# Fitting a helical minibinder to a pomegranate repeat protein

A protein surface that mixes charged, polar and oily groups poses a chemical problem: a binder must cover the oily patches while finding partners for the polar groups it separates from water. Here that surface belonged to the pentatricopeptide repeat-containing protein At2g20710, mitochondrial-like, from *Punica granatum*.

Target sequence: MDALMQEMKERDCKWDNYTYNTRLNAYTLASDIEGMEKLLWKMEADPSIKMDWNSYVVAANGYLKSGQLEKALATMKKAEKLSNIKNWKRTSEILLTMYGQLGSKDELSQQWNVYKQKGKFDNTTYLAMITSLVRLDDIAGAKKIVEEWECGKIFYDGGIPRFLIGAYCKKGSCDEAEAYVKKTC

The starting minibinder had 68 residues, arranged as two helices joined by a loop.

Starting sequence: MSLKELLEEWEKDVERIKEEMLSRLQTTLAKIEQFIASGSDDKEAFEYLVDQFINEASQLEDFLKAVQ

Backbone model:
């Protein structure tokens, strides 16, 4: 993060030479939510400016970093309407991570089900979902996702079930961890 | 395998995943540096790399908070 900010400063950045999305990112990196929001409103008001998925993801990240969770959630819902399913694995990982950070279990679950229909998830996508559920303290949900992973016959990665075991132990649920250890052994 | 042994393996998994995520961030940053050094004015390519770096950083942050 700091290295990227330094590179932009060293290139003597001029806003006229950057896309609007890059300028939104710059405000977010500088922790200038008021500047980011002013630019966002300008972009939405100007029909010559093409808002896309990235525009709203960048803005939502800015709101999230500033602790404005309601605005971040509303902005992510706008991003969803513009999402292109062509690059659905990357899109799904971004959505799963953002909704986990937003504390939005319902939206997290909705996006999981939407993108599961698009194709087979890989271990990286399963890890992203499990990570978000653990962050939300939804260990039962995370367990269900590990079970889906096992049934999906994806290339085995022992780190997936072990991540869930670690989560049980951090919550002080050692009995559940021991039960899961017996199942995995 | 005991719970203690599985927790030790879990700690190794956590460290491995952190290193993989950091490696991806470093690779994306290197691509940004190469793009800047090239003098290219392809603003959309630069936007893509910056977005990729920010998203990878967000995933690392989320992971670190989950294992905290």
């Amino acid at each position: 993060m700091d290295a990227l900010m330094q590179e932009m400063k060293e290139r003597d950045c001029k806003w006229d030479n950057y896309t609007y999305n890059t300028r939104l990112n710059a405000y977010t990196l500088a922790s200038d939510i008021e500047g980011m929001e002013k630019l966002l409103w300008k972009m939405e008001a100007d029909p010559s400016i093409k808002m896309d998925w990235n525009s709203y993801v960048v803005a939502a990240n800015g709101y999230l970093k500033s602790g404005q969770l309601e605005k971040a959630l509303a902005t992510m819902k706008k991003a969803e309407k513009l999402s292109n399913i062509k690059n659905w694995k990357r899109t799904s990982e971004i959505l799963l991570t953002m909704y986990g950070q937003l504390g939005s279990k319902d939206e997290l679950s909705q996006q999981w089900n939407v993108y599961k229909q698009k194709g087979k998830f890989d271990n990286t996508t399963y890890l992203a979902m499990i990570t978000s559920l653990v962050r939300l303290d939804d260990i039962a949900g995370a367990k269900k996702i590990v079970e889906e992973w096992e049934c999906g016959k994806i290339f085995y990665d022992g780190g997936i079930p072990r991540f869930l075991i670690g989560a049980y132990c951090k919550k002080g649920s050692c009995d559940e961890a021991e039960a899961y250890v017996k199942k995995t052994c | 395998m005991s719970l203690k042994e599985l927790l030790e393996e879990w700690e190794k998994d956590v460290e491995r995943i952190k290193e993989e995520m950091l490696s991806r961030l470093q690779t994306t940053l290197a691509k940004i540096e190469q793009f800047i050094a090239s003098g290219s004015d392809d603003k959309e390519a630069f936007e893509y790399l910056v977005d990729q770096f920010i998203n990878e950083a967000s995933q690392l942050e989320d992971f670190l908070k989950a294992v905290q």

All structures and outcomes below were computed, and none was confirmed by experiment. Each trial mutated the running best and was compared with it.

## 1. L6V and F46Y

Binder Leu6, in helix 1, rested against target Ile165 and Val181, while binder Phe46, in helix 2, lay against target Tyr18 and Thr22. The mutations probably left the binder binding much more tightly, according to the prediction, and both were carried forward.

Val6 kept the old contacts and added target Arg162. Tyr46 touched target Trp15 and Thr22 and hydrogen-bonded to Asp12. A ring bearing a hydroxyl may have suited this partly polar patch, although the two mutations' contributions could not be separated.

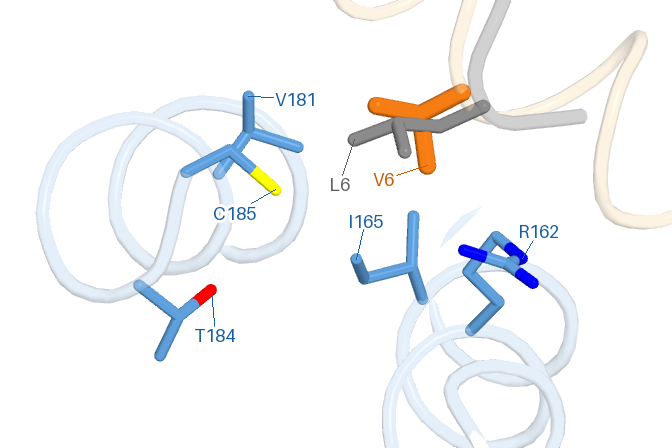
L6V is shown near target Arg162, Ile165 and Val181, with the old side chain gray, the new one orange and target residues blue. Only one of the repeated predictions is pictured each time, with dashes for its possible hydrogen bonds; the text counts only contacts that most of the models share.

## 2. D41R and K43S

In the binder's loop, Asp41 had no stable partner, and nearby Lys43, in helix 2, touched target Thr19. Following these mutations, the binder was predicted to bind more tightly, and it became the running best.

Arg41 formed a salt bridge with target Asp16, lay against Tyr18 and hydrogen-bonded to Thr19. Ser43 only grazed target Tyr18, which binder Phe35 now also contacted. Arginine's reach and positive charge offered a plausible explanation, though removing the lysine may also have helped.

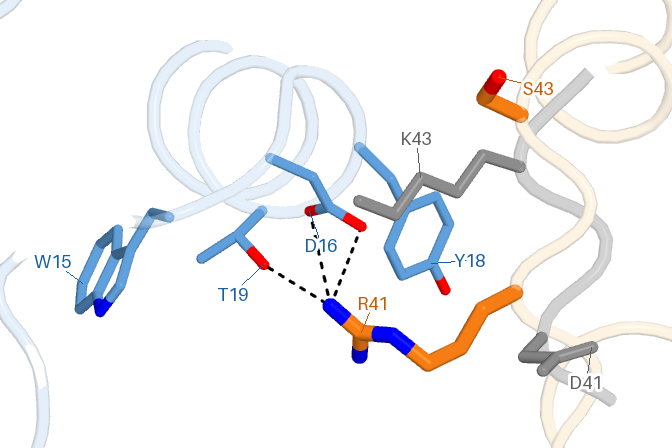
D41R and K43S are shown with target Trp15, Asp16, Tyr18 and Thr19.

## 3. S43D and E61P

Binder Ser43 lightly brushed target Tyr18. Farther along helix 2, Glu61 made a salt bridge with target Lys65 and a hydrogen bond to target Gln101. The pair greatly weakened predicted binding and was discarded.

The variant could not be placed reliably on the target, leaving its contacts unknown. Proline lacks the backbone hydrogen that a helix needs and could not have kept the salt bridge, but the new charge at position 43 was also suspect.

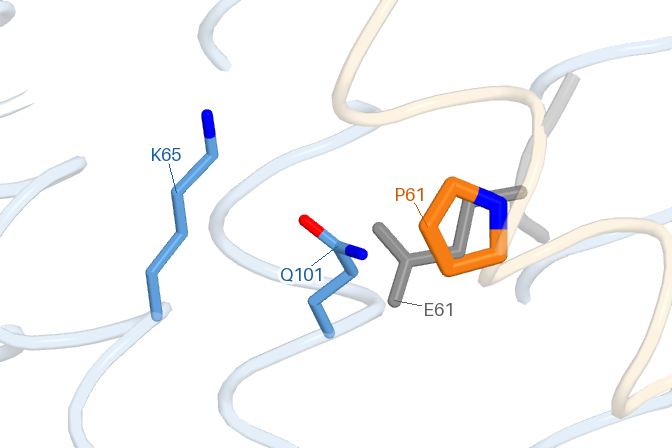
E61P is shown beside target Lys65 and Gln101.

## 4. N55R and A66K

In binder helix 2, Asn55 touched target Glu93 and Ile94 and hydrogen-bonded to Thr97, while binder Ala66 sat against target Phe163. These mutations were predicted to leave the binder holding on far less tightly, so neither was kept.

No dependable structure of the complex emerged. Both replacements were long and positive, and may have met crowding or repulsion near target Arg90 and Arg135.

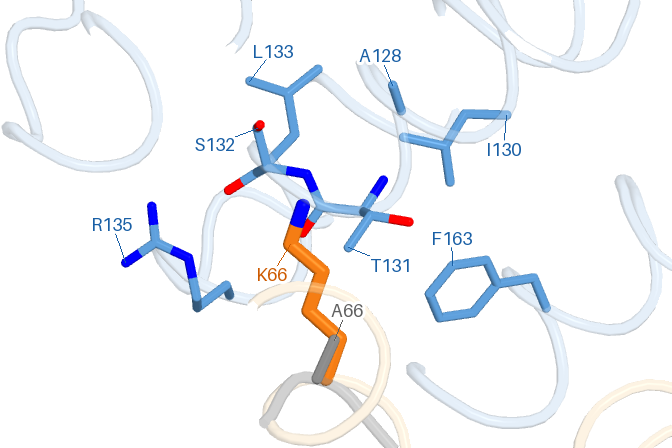
A66K is overlaid on the earlier pose, near target Thr131, Arg135 and Phe163.

## 5. W10F and E47K

Binder Trp10, in helix 1, covered target Gly159, Arg162 and Phe163. Binder Glu47, in helix 2, touched target Trp53 and Asn54. After both mutations, binding was expected to be much weaker, and the running best stood.

The binder's position became uncertain. Phenylalanine's smaller ring may have covered too little surface, or the lysine may have been repelled by target Arg90.

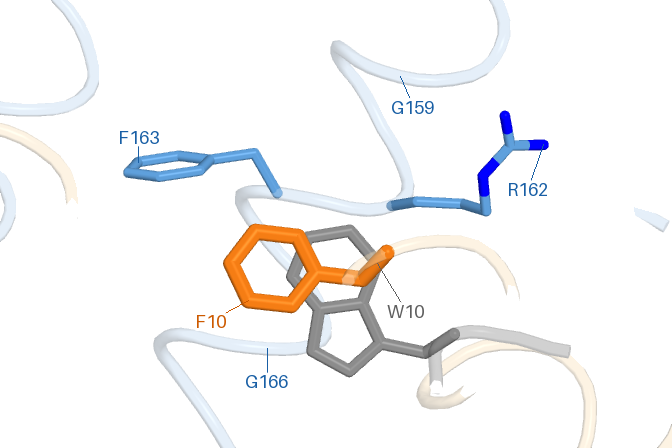
W10F is shown with target Gly159, Arg162, Phe163 and Gly166.

## 6. L7E and S58A

Binder Leu7, in helix 1, contacted target Cys169, and binder Ser58, in helix 2, hydrogen-bonded to target Gln101. Together the mutations sharply weakened modelled binding and were dropped.

Without a trustworthy pose, only chemistry could suggest why. Glutamate put a charge at a nonpolar contact, where shedding water is costly, and alanine removed a hydrogen-bonding hydroxyl.

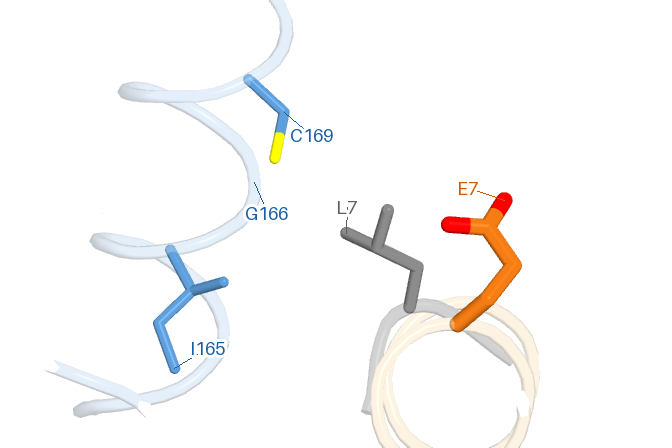
L7E is overlaid on the earlier pose, beside target Ile165, Gly166 and Cys169.

## 7. L7F and D13S

Along binder helix 1, Leu7 met target Cys169, while Asp13 lay against target Gly159 and formed a salt bridge with target Arg162. The computation suggested that this pair left binding far weaker, and it was set aside.

The arrangement of the complex was unresolved. Serine could not replace the charge facing the arginine, and a rigid phenyl ring may have fitted poorly where leucine had been.

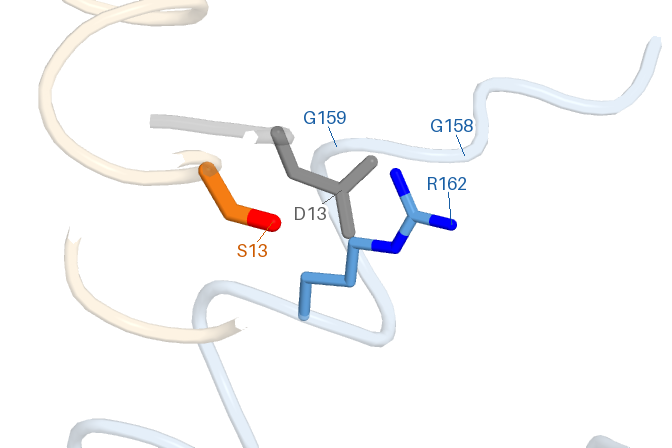
D13S is shown near target Gly158, Gly159 and Arg162.

## 8. Y46Q and E61V

In the running best, binder Tyr46 lay against target Tyr18 and Thr22, and binder Glu61 paired with target Lys65 and Gln101. Following these mutations, the binder was predicted to bind much less tightly, and both were abandoned.

No reliable placement was found. Glutamine gave up the ring's flat packing surface, while valine removed a charge and tends to disfavor helices. Either could have explained the loss.

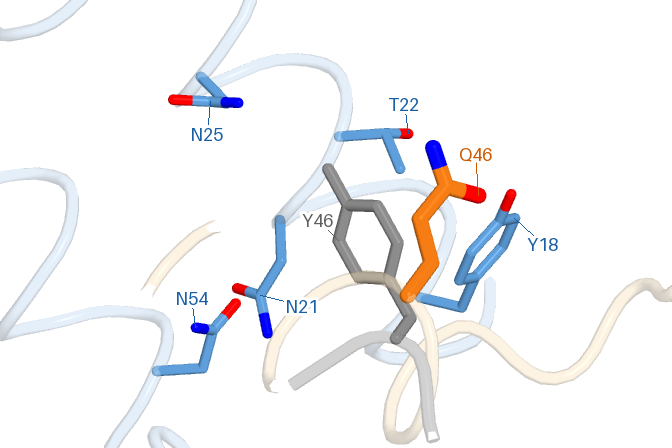
Y46Q is overlaid on the earlier pose, near target Tyr18, Asn21, Thr22 and Asn25.

## 9. W10E and Y48D

Binder Trp10 spanned target Gly159, Arg162 and Phe163, while binder Tyr48, in helix 2, leaned on target Arg90. Exchanging both rings for acids greatly reduced predicted affinity, leaving the running best unchanged.

The new contacts could not be determined. Although each acid might have paired with an arginine, that possibility apparently did not compensate for the lost aromatic surface.

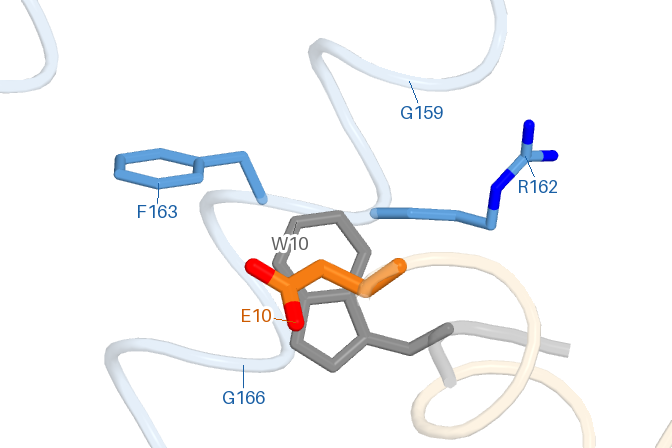
W10E is shown with target Gly159, Arg162 and Phe163.

## 10. L3F and Y46L

Near the start of helix 1, binder Leu3 nestled among target Cys169, Ala177 and Glu178. Binder Tyr46 contacted target Tyr18 and Thr22. In the prediction, these mutations left the binder binding far more weakly, and neither was retained.

The variant had no convincing bound position. Both replacements were hydrophobic, so shape may have mattered: phenylalanine could have been too bulky, or leucine a poor substitute for a ring and its hydroxyl.

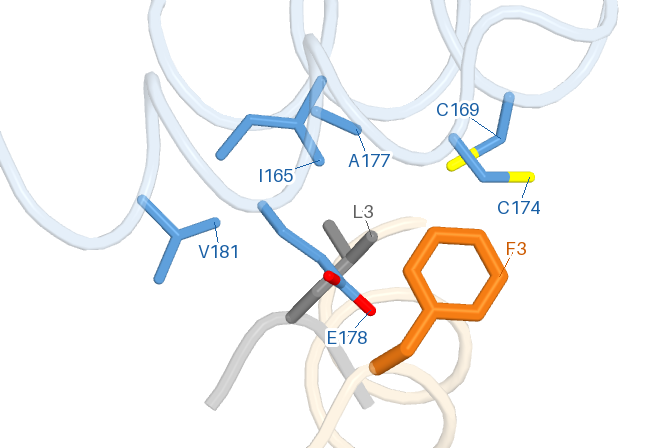
L3F is shown among target Cys169, Cys174, Ala177 and Glu178.

## 11. L3G

This mutation removed the side chain with which binder Leu3 touched target Cys169, Ala177 and Glu178. Afterward, the binder was expected to bind much less tightly, so leucine stayed.

The complex could not be modelled with confidence, and here a single mutation was responsible. Glycine probably both emptied the contact and loosened the start of the helix.

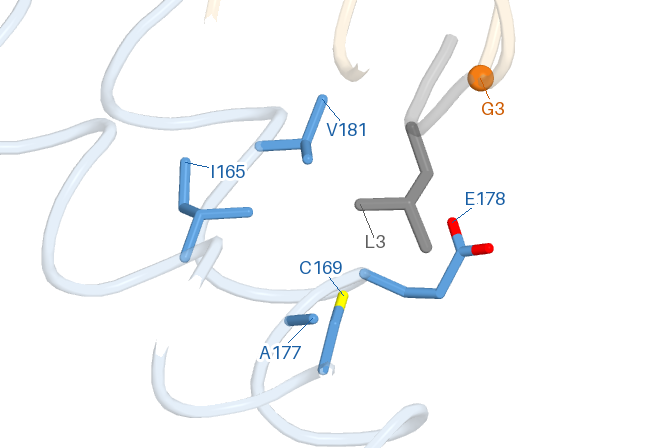
L3G is overlaid on the earlier pose, near target Cys169, Ala177 and Glu178.

## 12. S58H and D62L

In binder helix 2, Ser58 and Asp62 both hydrogen-bonded to target Gln101, and Asp62 also formed a salt bridge with target Arg135. The mutations severely weakened computed binding and were rejected.

No credible pose remained. Leucine could supply neither of aspartate's polar interactions, and the larger histidine may have crowded the target's glutamine.

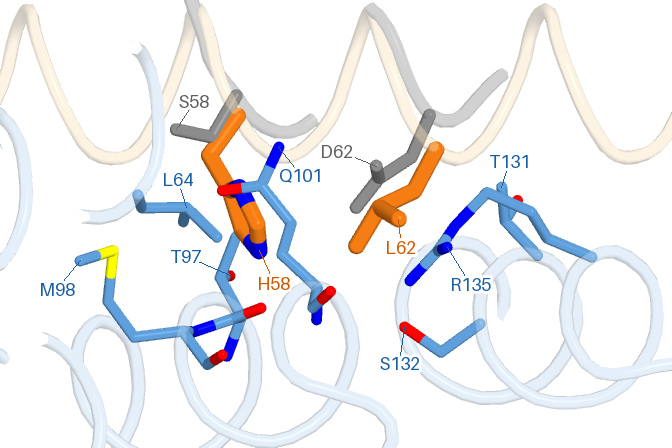
D62L and S58H are overlaid on the earlier pose, with target Thr97, Gln101 and Arg135.

## 13. Y46V and F63M

Binder Tyr46 rested on target Tyr18 and Thr22, while binder Phe63, late in helix 2, met target Phe163. These mutations were predicted to leave binding much weaker, and the running best held.

The binder's placement was again doubtful. Losing either ring may have cost packing. Glutamine, leucine and valine at position 46 had all accompanied large losses, suggesting a preference for an aromatic residue, though each came with another mutation.

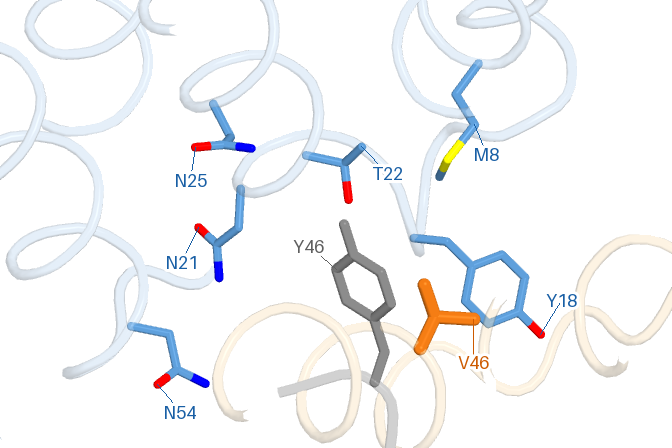
Y46V is shown beside target Tyr18, Asn21, Thr22 and Asn25.

## 14. E47N

Binder Glu47 touched target Trp53 and Asn54, and in the starting design it had lain near the negative charge of target Asp52. Following E47N, the binder was predicted to bind more tightly, and it became the running best.

Asn47 hydrogen-bonded to target Asp52 and contacted Asn21 and Asn54, while binder Ser43 settled against target Tyr18. The neutral amide probably turned an unfavorable neighbor into a partner. Lysine had also removed the negative charge in trial 5, but it was longer, positive and accompanied by W10F.

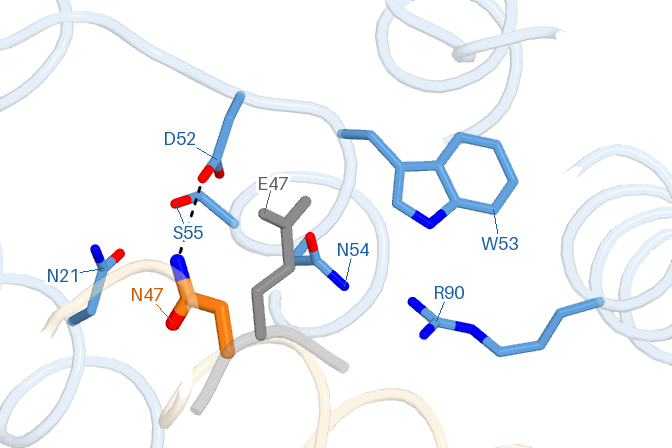
E47N is shown with target Asn21, Asp52, Trp53 and Asn54.

## 15. Q59N

Binder Gln59, in helix 2, only skimmed target Glu93, Thr97, Thr124 and Ala128. Shortening it probably left the binder binding less tightly, by the computed estimate, so glutamine stayed.

Asn59 kept faint contact with only target Thr97 and Ala128, while binder Phe63 and Ala66 gained contacts elsewhere. Reach may have mattered, but the contacts did not clearly explain the loss.

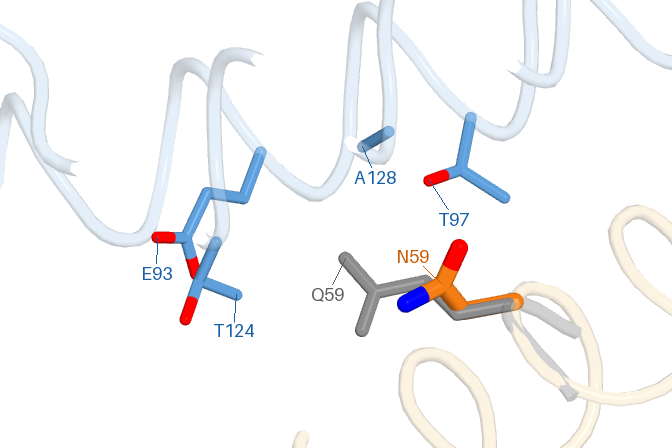
Q59N is shown among target Glu93, Thr97, Thr124 and Ala128.

## 16. A57D and K65E

In helix 2, binder Ala57 had no lasting target contact, and binder Lys65 lay against the similarly charged target Arg135. The pair weakened predicted binding and was not carried forward.

Glu65 formed a salt bridge with target Arg135, and Asp57 scarcely reached the target's own Lys65. Meanwhile, binder Trp10 lost target Gly159 and Phe163 and gained Gly166. The new salt bridge may have been outweighed by that distant rearrangement or by aspartate's poor fit within a helix.

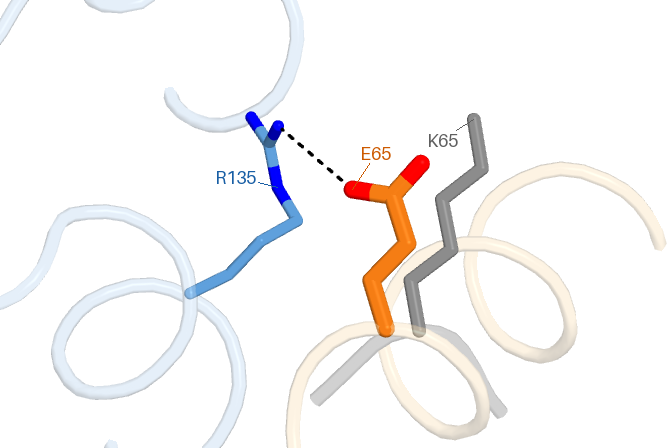
K65E is shown beside target Arg135.

## 17. L7W and S43D

Binder Leu7 touched target Cys169. By now, binder Ser43 sat against target Asn17 and Tyr18 and hydrogen-bonded to Asn21. With these mutations, binding was expected to be far weaker, and both were dropped.

The bound structure was too uncertain to interpret. Tryptophan may have been too large, and aspartate too costly to bury. As in trial 3, S43D could not be judged alone.

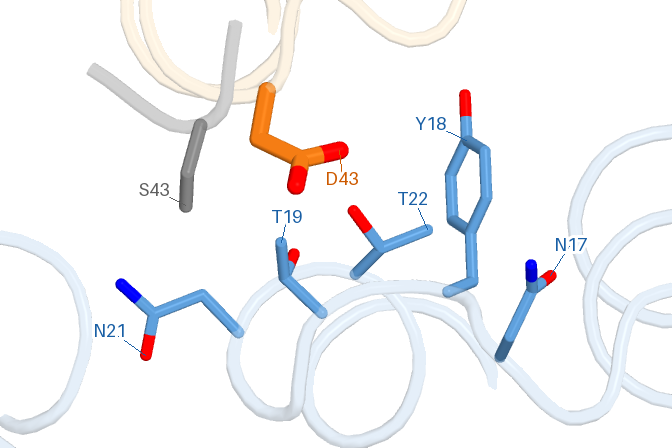
S43D is shown near target Asn17, Tyr18 and Asn21.

## 18. D13E and M21Q

Binder Asp13 touched target Gly159 and formed a salt bridge with Arg162, close to the like charge of target Asp157. Binder Met21, also in helix 1, grazed target Leu127. The mutations left the binder with much lower predicted affinity and were discarded.

Glu13 still touched target Gly159 and Arg162 and remained near Asp157, but the salt bridge was gone. Gln21 brushed target Leu127, and binder Leu3, Val6 and Trp10 changed contacts. The longer acid may have misplaced its charge and shifted helix 1, although M21Q could have contributed.

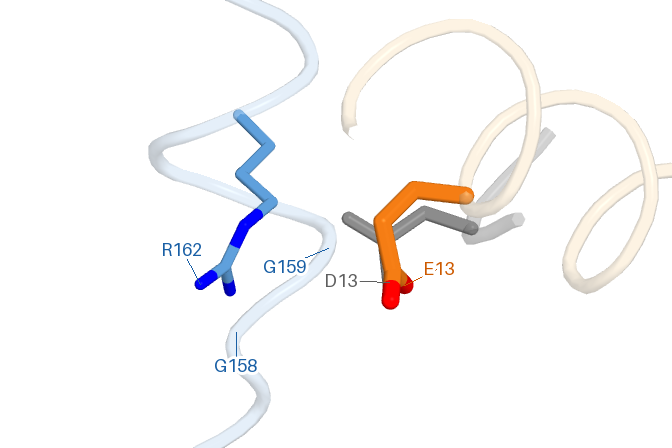
D13E is shown with target Gly158, Gly159 and Arg162.

## What this target wanted from a binder

The overall best design came from trial 14 and carried L6V, D41R, K43S, F46Y and E47N. Its interface was confidently modelled, and its predicted binding was far stronger than the starting design's.

Final sequence: MSLKEVLEEWEKDVERIKEEMLSRLQTTLAKIEQFIASGSRDSEAYNYLVDQFINEASQLEDFLKAVQ

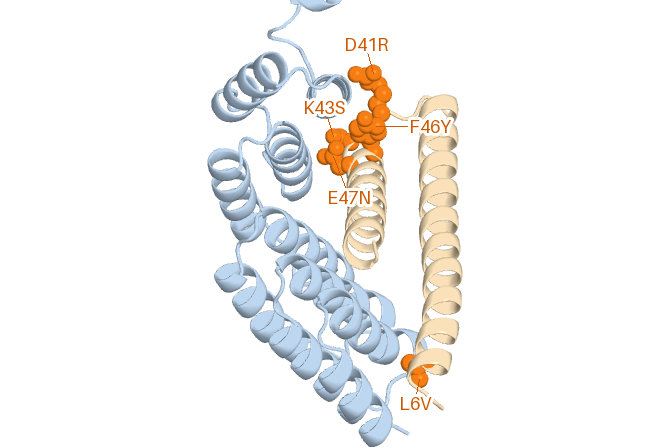
The whole final complex is shown with the target pale blue, the binder pale orange and side chains that differ from the start as orange spheres.

On binder helix 1, the predictions favored aliphatic side chains at positions 3, 6 and 7, tryptophan at 10, and aspartate at 13 facing target Arg162. Around the loop and early helix 2, they favored arginine at 41 reaching target Asp16, a small serine at 43, aromatic rings at 46 and 48, and a neutral amide at 47 beside target Asp52. Farther along, they favored keeping binder Gln59 and Phe63, with acids at 61 and 62 facing target Lys65 and Arg135. Only positions 3, 47 and 59 were mutated alone, so the other preferences were less certain.

The predictions argued against removing the binder's Leu3 side chain, shortening Gln59, stripping aromatic rings from the interface, putting proline within helix 2, and adding charge or bulk at snug contacts.